# Substitutions in a minibinder against an mRNA interferase

A phenylalanine on a loop near the target's C-terminus is the landmark of this site, offering an aromatic ring beside a hydrophobic stretch of helix bordered by arginines. The target is an mRNA interferase from Acidobacteriota, and the binder is a helical protein of 68 residues. All structures and binding outcomes here are computer predictions, and none is measured.

Target sequence: MATLVGGPPPPPQPWRGEIWFVPFPSDPPGKFERPVVVISPDTRNQHPRADTVLVVPLSTTVRSSPTHITMKPGETGLDYVCDIQAESITTIRKETLRRPRTATRRLGEAQIREIARCVVKALGFLPDGL

Starting binder: SSQRERNRASIKRLKRRAKHALKARIFIAALDKAERKLNGIDPDIMEAVLDSLKILIDEDVAKAAAAS

Computed backbone of the complex, before any changes:
């Protein structure tokens, strides 16, 4: 718990692989906040002077794609099937991160590695078949 | 810039580590390509690419070391 008399609270400092919620400016009005997974390194995520993190959004629209990872209910802390959409990687200000209403879920190393593979593939830096 | 110098040094260390790891050598070529594009690409997106490639390189190097 951070207590700052007369100042704003410090922004969240997430860990890589954690599932958080953020509002997306491009969403229609009245939309819920979207779940995201933090994929930036912890040296940035936990750095007191770094204001942003990199995230990949989750979507309830499940579509087969080489750059999507389909997650089973419970694996993200969410009770529904969703896709991690690596091609939609984006920069988010830490101050916009919202904790899930339940405990924050953190993906494992194997899941983070698969996300990394999908990010690099989505951005065109891997040869075909890798 | 000093960031480009740090990137190049990291790439050289990874090349030495990856000498016997075939996929890691391919990932390093992708890393070199990405590093060359730094000035033409959003820095945050490039950071994500470089970090992701390092994860993949480290995994492949560890697999090669375990197989030896």
């Amino acid at each position: 718990m951070a207590t700052l008399v007369g100042g704003p609270p410090p922004p969240p400092q997430p860990w890589r692989g954690e599932i958080w919620f953020v509002p997306f400016p491009s969403d229609p009005p009245g939309k819920f906040e979207r779940p995201v997974v933090v994929i930036s390194p912890d040296t940035r995520n936990q750095h007191p002077r770094a204001d942003t993190v990199l995230v990949v959004p989750l979507s309830t629209t499940v579509r087969s794609s080489p750059t999507h990872i389909t997650m089973k209910p419970g694996e993200t802390g969410l009770d529904y099937v969703c896709d991690i959409q690596a091609e939609s990687i984006t920069t988010i200000r830490k101050e916009t991160l919202r904790r899930p209403r339940t405990a924050t879920r953190r993906l494992g190393e194997a899941q983070i590695r698969e996300i990394a593979r999908c990010v690099v593939k989505a951005l065109g830096f891997l040869p075909d078949g890798l | 810039s000093s960031q480009r110098e740090r990137n190049r040094a990291s790439i050289k260390r990874l090349k030495r580590r990856a000498k016997h790891a075939l996929k890691a050598r391919i990932f390093i070529a992708a890393l070199d390509k990405a590093e060359r594009k730094l000035n033409g690409i959003d820095p945050d997106i490039m950071e994500a690419v470089l970090d992701s490639l390092k994860i993949l390189i480290d995994e492949d190097v560890a697999k090669a070391a375990a197989a030896s």

At the start, the binder's helix 2 lays Lys33, Ala34 and Lys37 against that ring, target Phe125. Along helix 3, binder Ile45, Val49, Ser52 and Leu53 cover target Leu123, Val120 and Ala116. Binder Asp44 and Glu47 form salt bridges with target Arg44, and binder Glu59 pairs with target Arg113. Each variant is made from the best design so far, called the parent.

1. Versus the parent, Ala34 to Leu, Asp44 to Leu and Leu53 to Ser together are predicted to bind worse. The variant cannot be placed reliably, so only the old contacts offer clues. Leucine cannot reproduce binder Asp44's salt bridge to target Arg44 or its hydrogen bond to target Thr91, and serine probably covers target Val120 poorly.

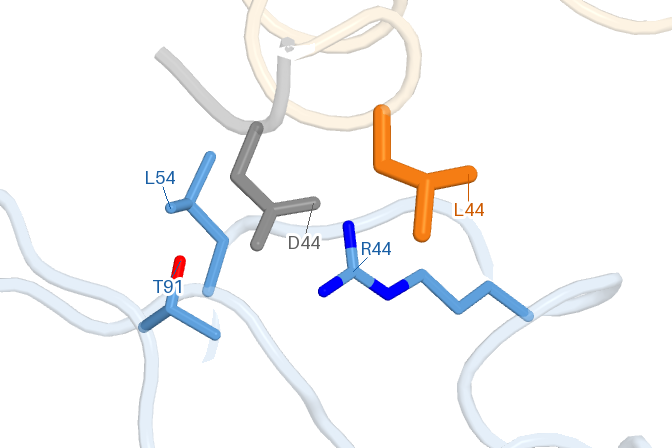
Asp44 to Leu is shown near target Arg44, Leu54 and Thr91, with the old side chain gray, the new one orange and target residues blue. Only one of the repeated predictions is pictured each time, with dashes for its possible hydrogen bonds; the text counts only contacts that most of the models share.

2. Ala34 to Gly, Val49 to Leu and Leu53 to Met are flagged for a predicted affinity loss. In the parent these positions touch target Phe125, Leu123 and Val120, but their new arrangement is uncertain. Glycine may loosen helix 2, and the reshaped hydrophobic side chains may fit less snugly.

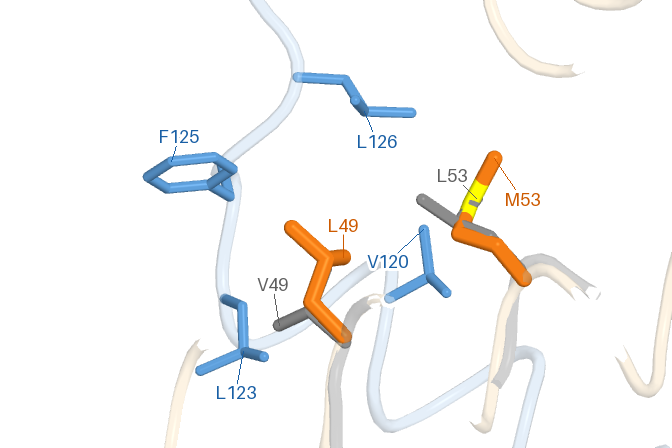
Val49 to Leu and Leu53 to Met are shown with target Val120, Leu123, Phe125 and Leu126.

3. Should Ala34 to Pro, Gly40 to Glu and Glu59 to Asp be made, predicted recognition of the target deteriorates sharply. No dependable binding geometry emerges. Proline plausibly disrupts helix 2 where it meets target Phe125, and the shorter acid at binder position 59 may struggle to reach target Arg113.

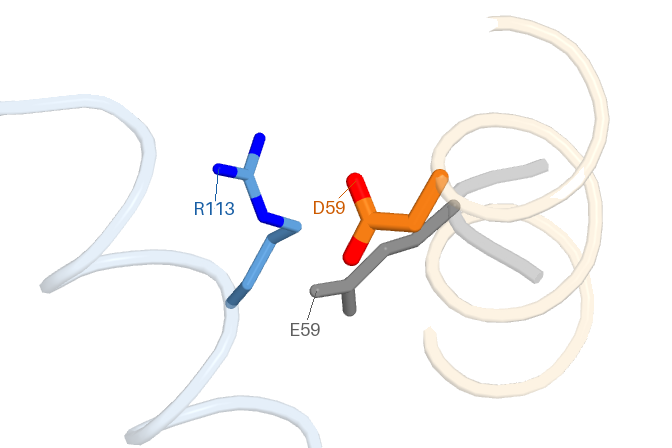
Glu59 to Asp is overlaid on the parent's pose beside target Arg113.

4. The mutant with Glu47 to Leu and Asp51 to Glu is expected to bind far more avidly than the parent. Binder position 47 trades its salt bridge with target Arg44 for packing against that arginine and target Leu54, which suggests that this patch rewards nonpolar cover. Binder position 51 stays against target Pro41. Elsewhere, binder Lys33 gains a hydrogen bond to the backbone of target Gly124. Both substitutions enter the new parent.

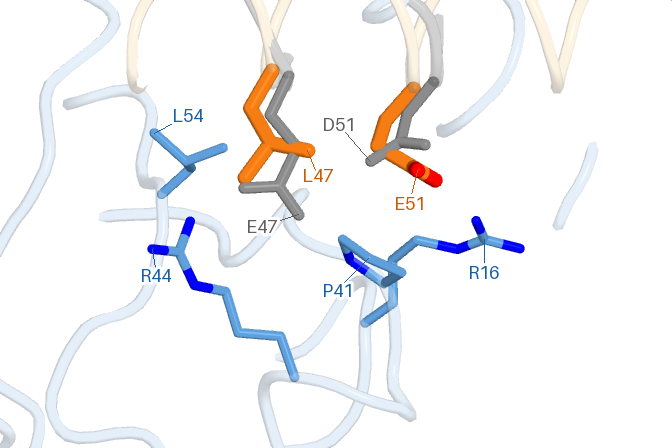
Glu47 to Leu and Asp51 to Glu are shown with target Arg16, Pro41, Arg44 and Leu54.

5. Modelled binding with Ala30 to Gly, Asp44 to Arg and Ile55 to Val worsens greatly. Binder position 44 loses its salt bridge and now carries the same charge as target Arg44. Binder Ile55 spans target Arg16, Arg113 and Ala116, whereas the smaller valine reaches only Ala116. Both charge reversal and thinner packing may contribute.

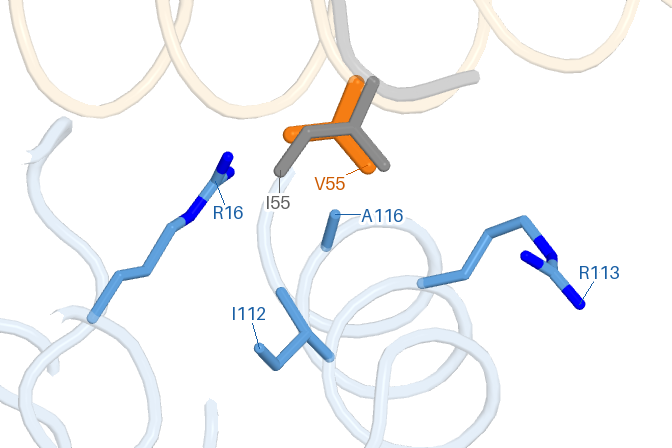
Ile55 to Val is shown with target Arg16, Ile112, Arg113 and Ala116.

6. Compared with the parent, Phe27 to Met with Leu47 to Ala is predicted to bind far worse. Binder position 27 lets go of target Leu130, while binder Ala47 only grazes target Leu54 and leaves target Arg44. Binder Asp44 also loses its salt bridge. Alanine seems too small for this patch, although the lost phenylalanine may matter too.

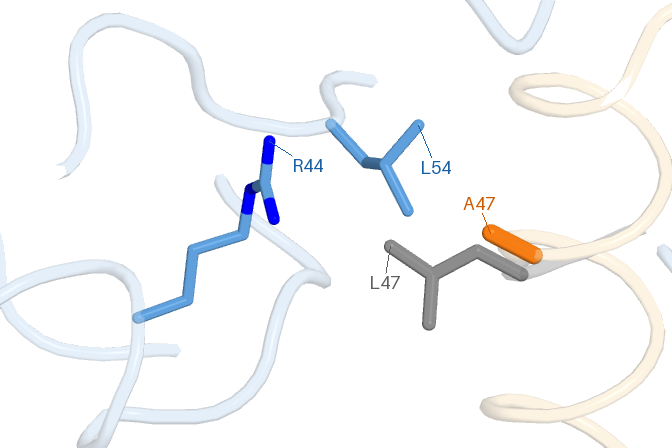
Leu47 to Ala is shown beside target Arg44 and Leu54.

7. Leu47 to Glu and Lys54 to Glu are flagged for a large computed loss of affinity. Binder Glu47 recovers its salt bridge with target Arg44 but gives up the leucine's packing, and binder Lys33 and Lys37 slip off target Phe125. This supports a preference for packing at position 47. Binder position 54 has no lasting target contact in either form, though its charge reversal could act indirectly.

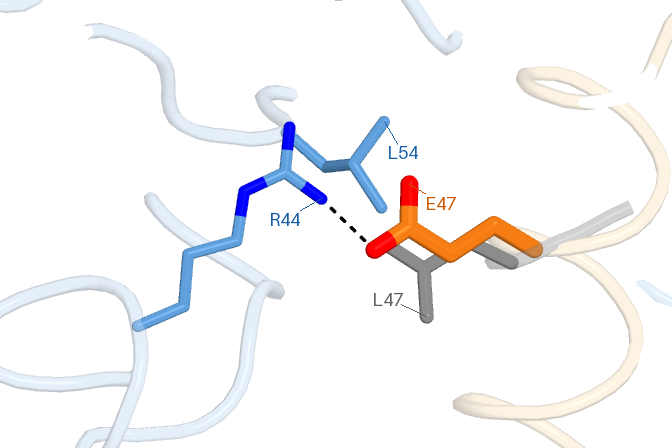
Leu47 to Glu is shown beside target Arg44 and Leu54.

8. If Lys33 to His and Ile55 to Trp are made, recognition is expected to deteriorate greatly. The histidine keeps the lysine's contacts with target Gly124 and Phe125. The tryptophan still lies against target Arg16 and Arg113 but exchanges target Ala116 for Ile112. Its bulk may be awkward here, yet such modest contact changes do not readily explain so large a drop.

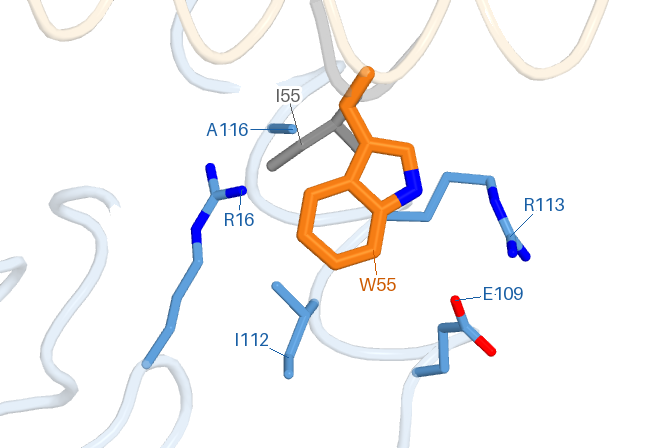
Ile55 to Trp is shown with target Arg16, Glu109, Ile112, Arg113 and Ala116.

9. The mutant with Leu22 to Gly, Gly40 to Glu and Glu51 to Asp is predicted to bind more avidly than the parent. Binder Asp51, the starting residue restored, stays on target Pro41 and adds a salt bridge to target Arg16, while binder Glu59 gains one to target Arg117. The shorter acid may place its charge better. Binder positions 22 and 40 make no persistent target contact before or after, but indirect effects remain possible. All three substitutions are carried forward.

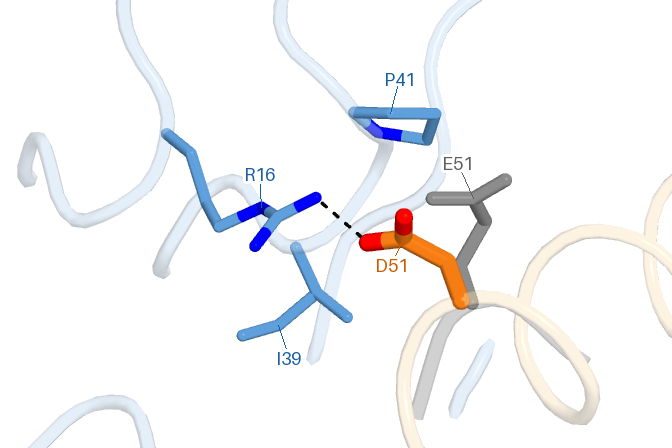
Glu51 to Asp is shown with target Arg16, Ile39 and Pro41.

10. Computed binding with Asp44 to Tyr and Leu56 to Ile worsens markedly. The tyrosine rests on target Arg44 without pairing with its charge, and binder Gln3 loses its hydrogen bond to that arginine. Binder Ile56 keeps target Arg117 but misses target Ala116, perhaps because isoleucine branches closer to the backbone than leucine does.

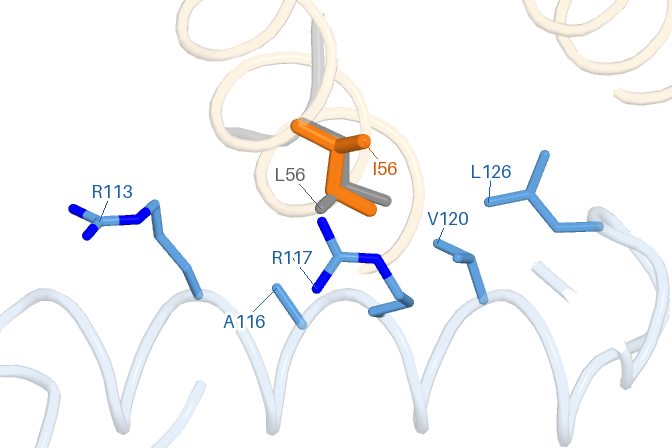
Leu56 to Ile is shown with target Arg113, Ala116, Arg117 and Val120.

11. Versus the parent, Ala30 to Gln with Ala34 to Lys is modelled as binding far worse. The glutamine packs against target Phe125 and Leu126 and hydrogen-bonds to the Phe125 backbone. However, binder position 34 and binder Ile41 both leave that phenylalanine, and binder Asp51 parts from target Arg16. The new contacts apparently fail to repay those displaced.

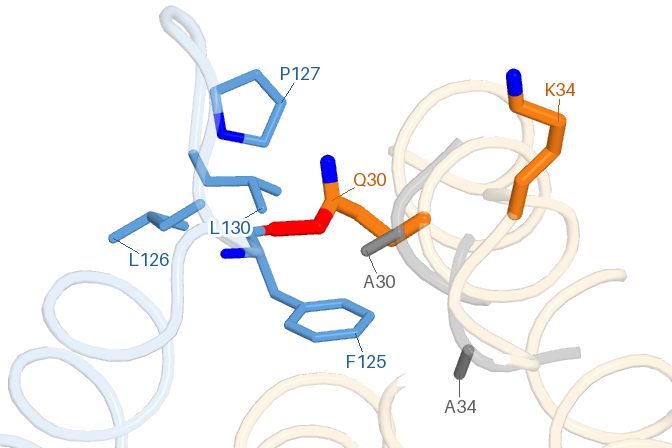
Ala30 to Gln and Ala34 to Lys are shown with target Phe125, Leu126, Pro127 and Leu130.

12. Ala34 to Thr, Asp51 to Glu and Ser52 to Pro are flagged for a steep fall in predicted affinity. The bound arrangement is unresolved. In the parent, binder Ser52 sits against target Ala116 in the middle of helix 3. Proline lacks the backbone hydrogen that a helix needs, making it a plausible cause, though its effect is not isolated.

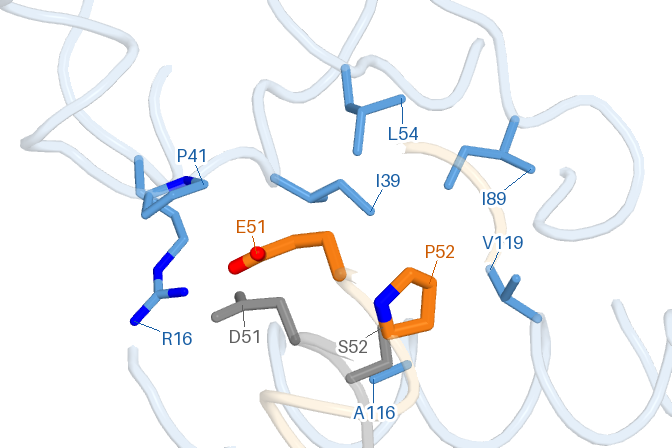
Asp51 to Glu and Ser52 to Pro are shown with target Arg16, Pro41, Ala116 and Val119.

13. Should Ala34 to Val and Asp51 to Leu be made, modelled recognition deteriorates severely. The valine still touches target Phe125 and the leucine still touches target Pro41, but the salt bridge to target Arg16 disappears, as does the one from binder Glu59 to target Arg117. Exchanging an acid for leucine, part of the gain at position 47, seems not to carry over one helical turn away.

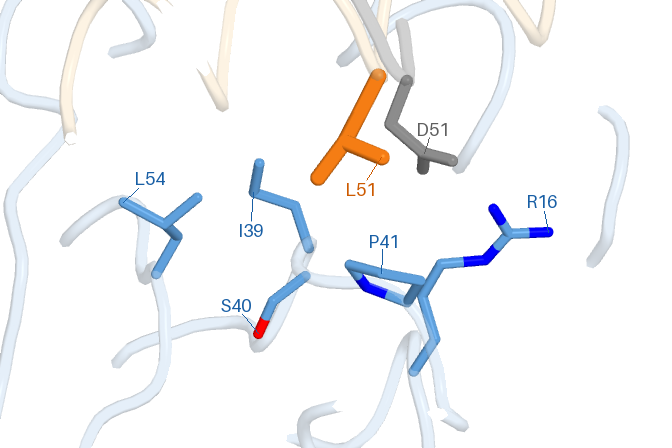
Asp51 to Leu is shown with target Arg16, Ile39, Pro41 and Leu54.

14. The mutant with Gln3 to Glu, Ile45 to Val and Ile55 to Lys is expected to bind far less avidly than the parent. Its placement is too uncertain to give contacts. Valine may cover target Leu123 less fully, and lysine would bring positive charge beside target Arg113. Binder Gln3's hydrogen bond to target Arg44 may also be altered.

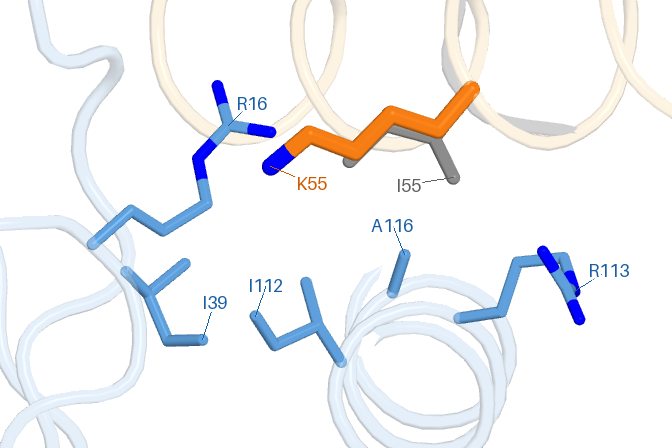
Ile55 to Lys is overlaid on the parent's pose near target Arg16, Ile112, Arg113 and Ala116.

15. Predicted binding with Ala30 to Arg, Ile45 to Met and Leu56 to Gly worsens greatly. There is no trustworthy complex to inspect. Glycine removes the side chain lying on target Ala116 and Arg117 and probably weakens helix 3. The arginine may crowd target Phe125, and the methionine may fit differently on target Leu123.

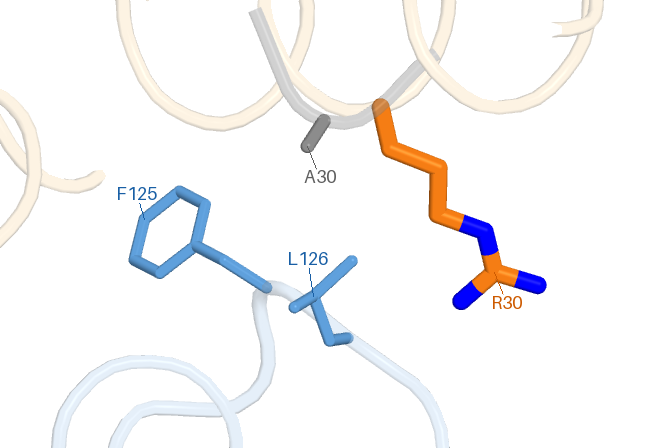
Ala30 to Arg is overlaid on the parent's pose near target Phe125 and Leu126.

16. Against the parent, Ile55 to Tyr with Glu59 to Ile is computed to bind far worse. The tyrosine gains target Arg16 and Ile112 and a hydrogen bond to target Glu109 but, like tryptophan earlier, leaves target Ala116. Binder Ile59 still touches target Arg113, yet cannot form the salt bridges to it and target Arg117. The lost pairing and altered fit probably outweigh the additions.

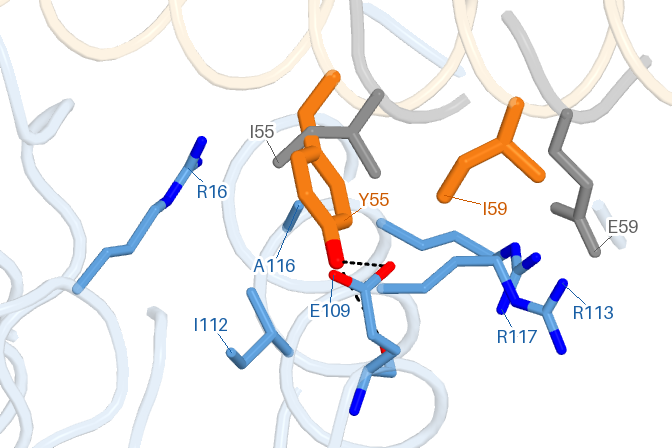
Ile55 to Tyr and Glu59 to Ile are shown with target Arg16, Glu109, Ile112, Arg113, Ala116 and Arg117.

17. Ala34 to Gly, Lys37 to Met and Ile55 to Leu are flagged for a modelled affinity loss. On target Phe125, the methionine gains packing as the glycine gives it up. Binder position 55 shifts from target Arg113 and Ala116 to target Arg16, hinting that shape matters here even when size is unchanged.

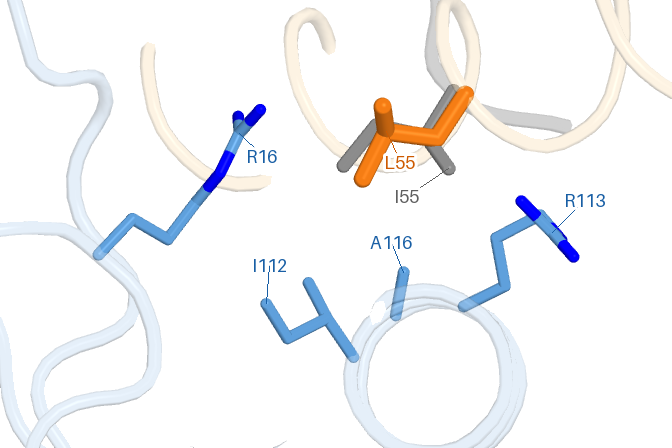
Ile55 to Leu is shown with target Arg16, Ile112, Arg113 and Ala116.

18. If Asp44 to Thr and Asp51 to Glu are made, recognition is predicted to deteriorate. The threonine rests on target Thr91 in place of pairing with target Arg44. The glutamate touches target Pro41 and Leu54 but, as in variant 4, makes no salt bridge to target Arg16. Keeping the charge at binder position 51 appears insufficient when the length changes.

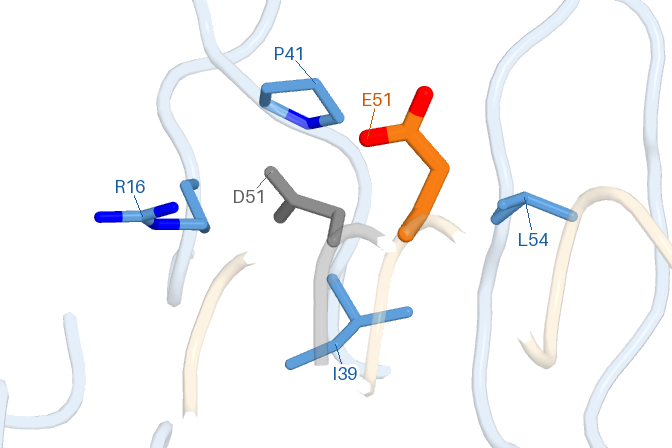
Asp51 to Glu is shown with target Arg16, Ile39, Pro41 and Leu54.

19. The mutant with Ala34 to Lys, Asp44 to Gly and Asp51 to Asn is expected to bind far less avidly than the parent. Binder Lys34 takes over the contacts with target Gly124 and Phe125 that binder Lys33 loses. The asparagine touches target Leu54 and hydrogen-bonds to the backbone of target Ile39, while the glycine holds nothing steadily. Losing the salt bridges to target Arg16 and Arg44 is a likely cost.

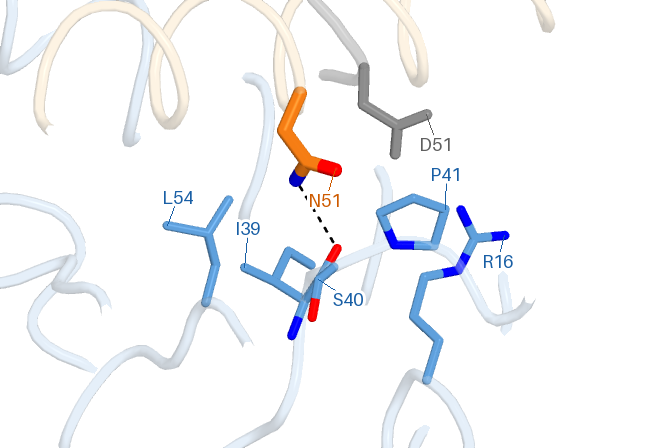
Asp51 to Asn is shown with target Arg16, Ile39, Pro41 and Leu54.

The best design overall is variant 9, which has a confidently modelled interface and is predicted to bind far better than the start. It carries Leu22 to Gly, Gly40 to Glu and Glu47 to Leu, with position 51 back at its original aspartate.

Final binder: SSQRERNRASIKRLKRRAKHAGKARIFIAALDKAERKLNEIDPDIMLAVLDSLKILIDEDVAKAAAAS

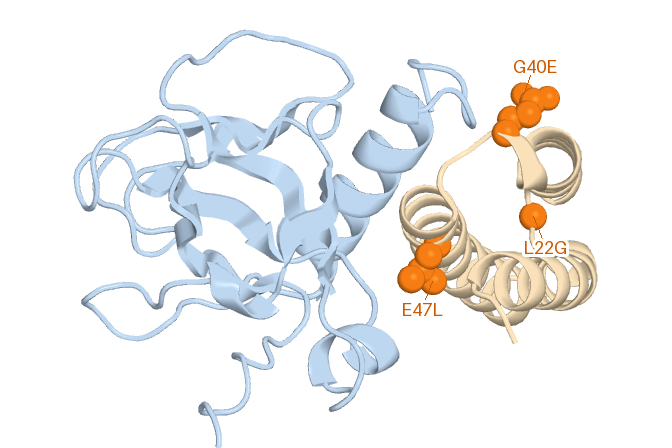
The final complex is shown with the target pale blue, the binder pale orange and side chains that differ from the start as orange spheres.

The predictions favor a binder whose helix 3 presents a closely fitted, mostly nonpolar face. Binder Leu47 covers target Pro41 and Leu54, binder Ile45 and Val49 meet target Leu123, and binder Leu53 meets target Val120. Binder Ser52, Ile55 and Leu56 gather around target Ala116. Acids supply partners for the surrounding arginines: binder Asp44 for target Arg44, binder Asp51 for target Arg16, and binder Glu59 for target Arg113 and Arg117. At target Phe125, the favored arrangement is a small binder Ala34 alongside binder Ile41, Val49 and Lys33, with the lysine also bonding to the backbone of target Gly124.

Because every variant combines substitutions, preferences at single positions remain inferences. With that limit, the predictions favor keeping leucine at binder position 47 and isoleucine at 55, and leaving the acids at 44, 51 and 59 unchanged in charge and length. They argue against enlarging Ala34, putting proline or glycine at helical contact positions, and facing the target's arginines with positive charge.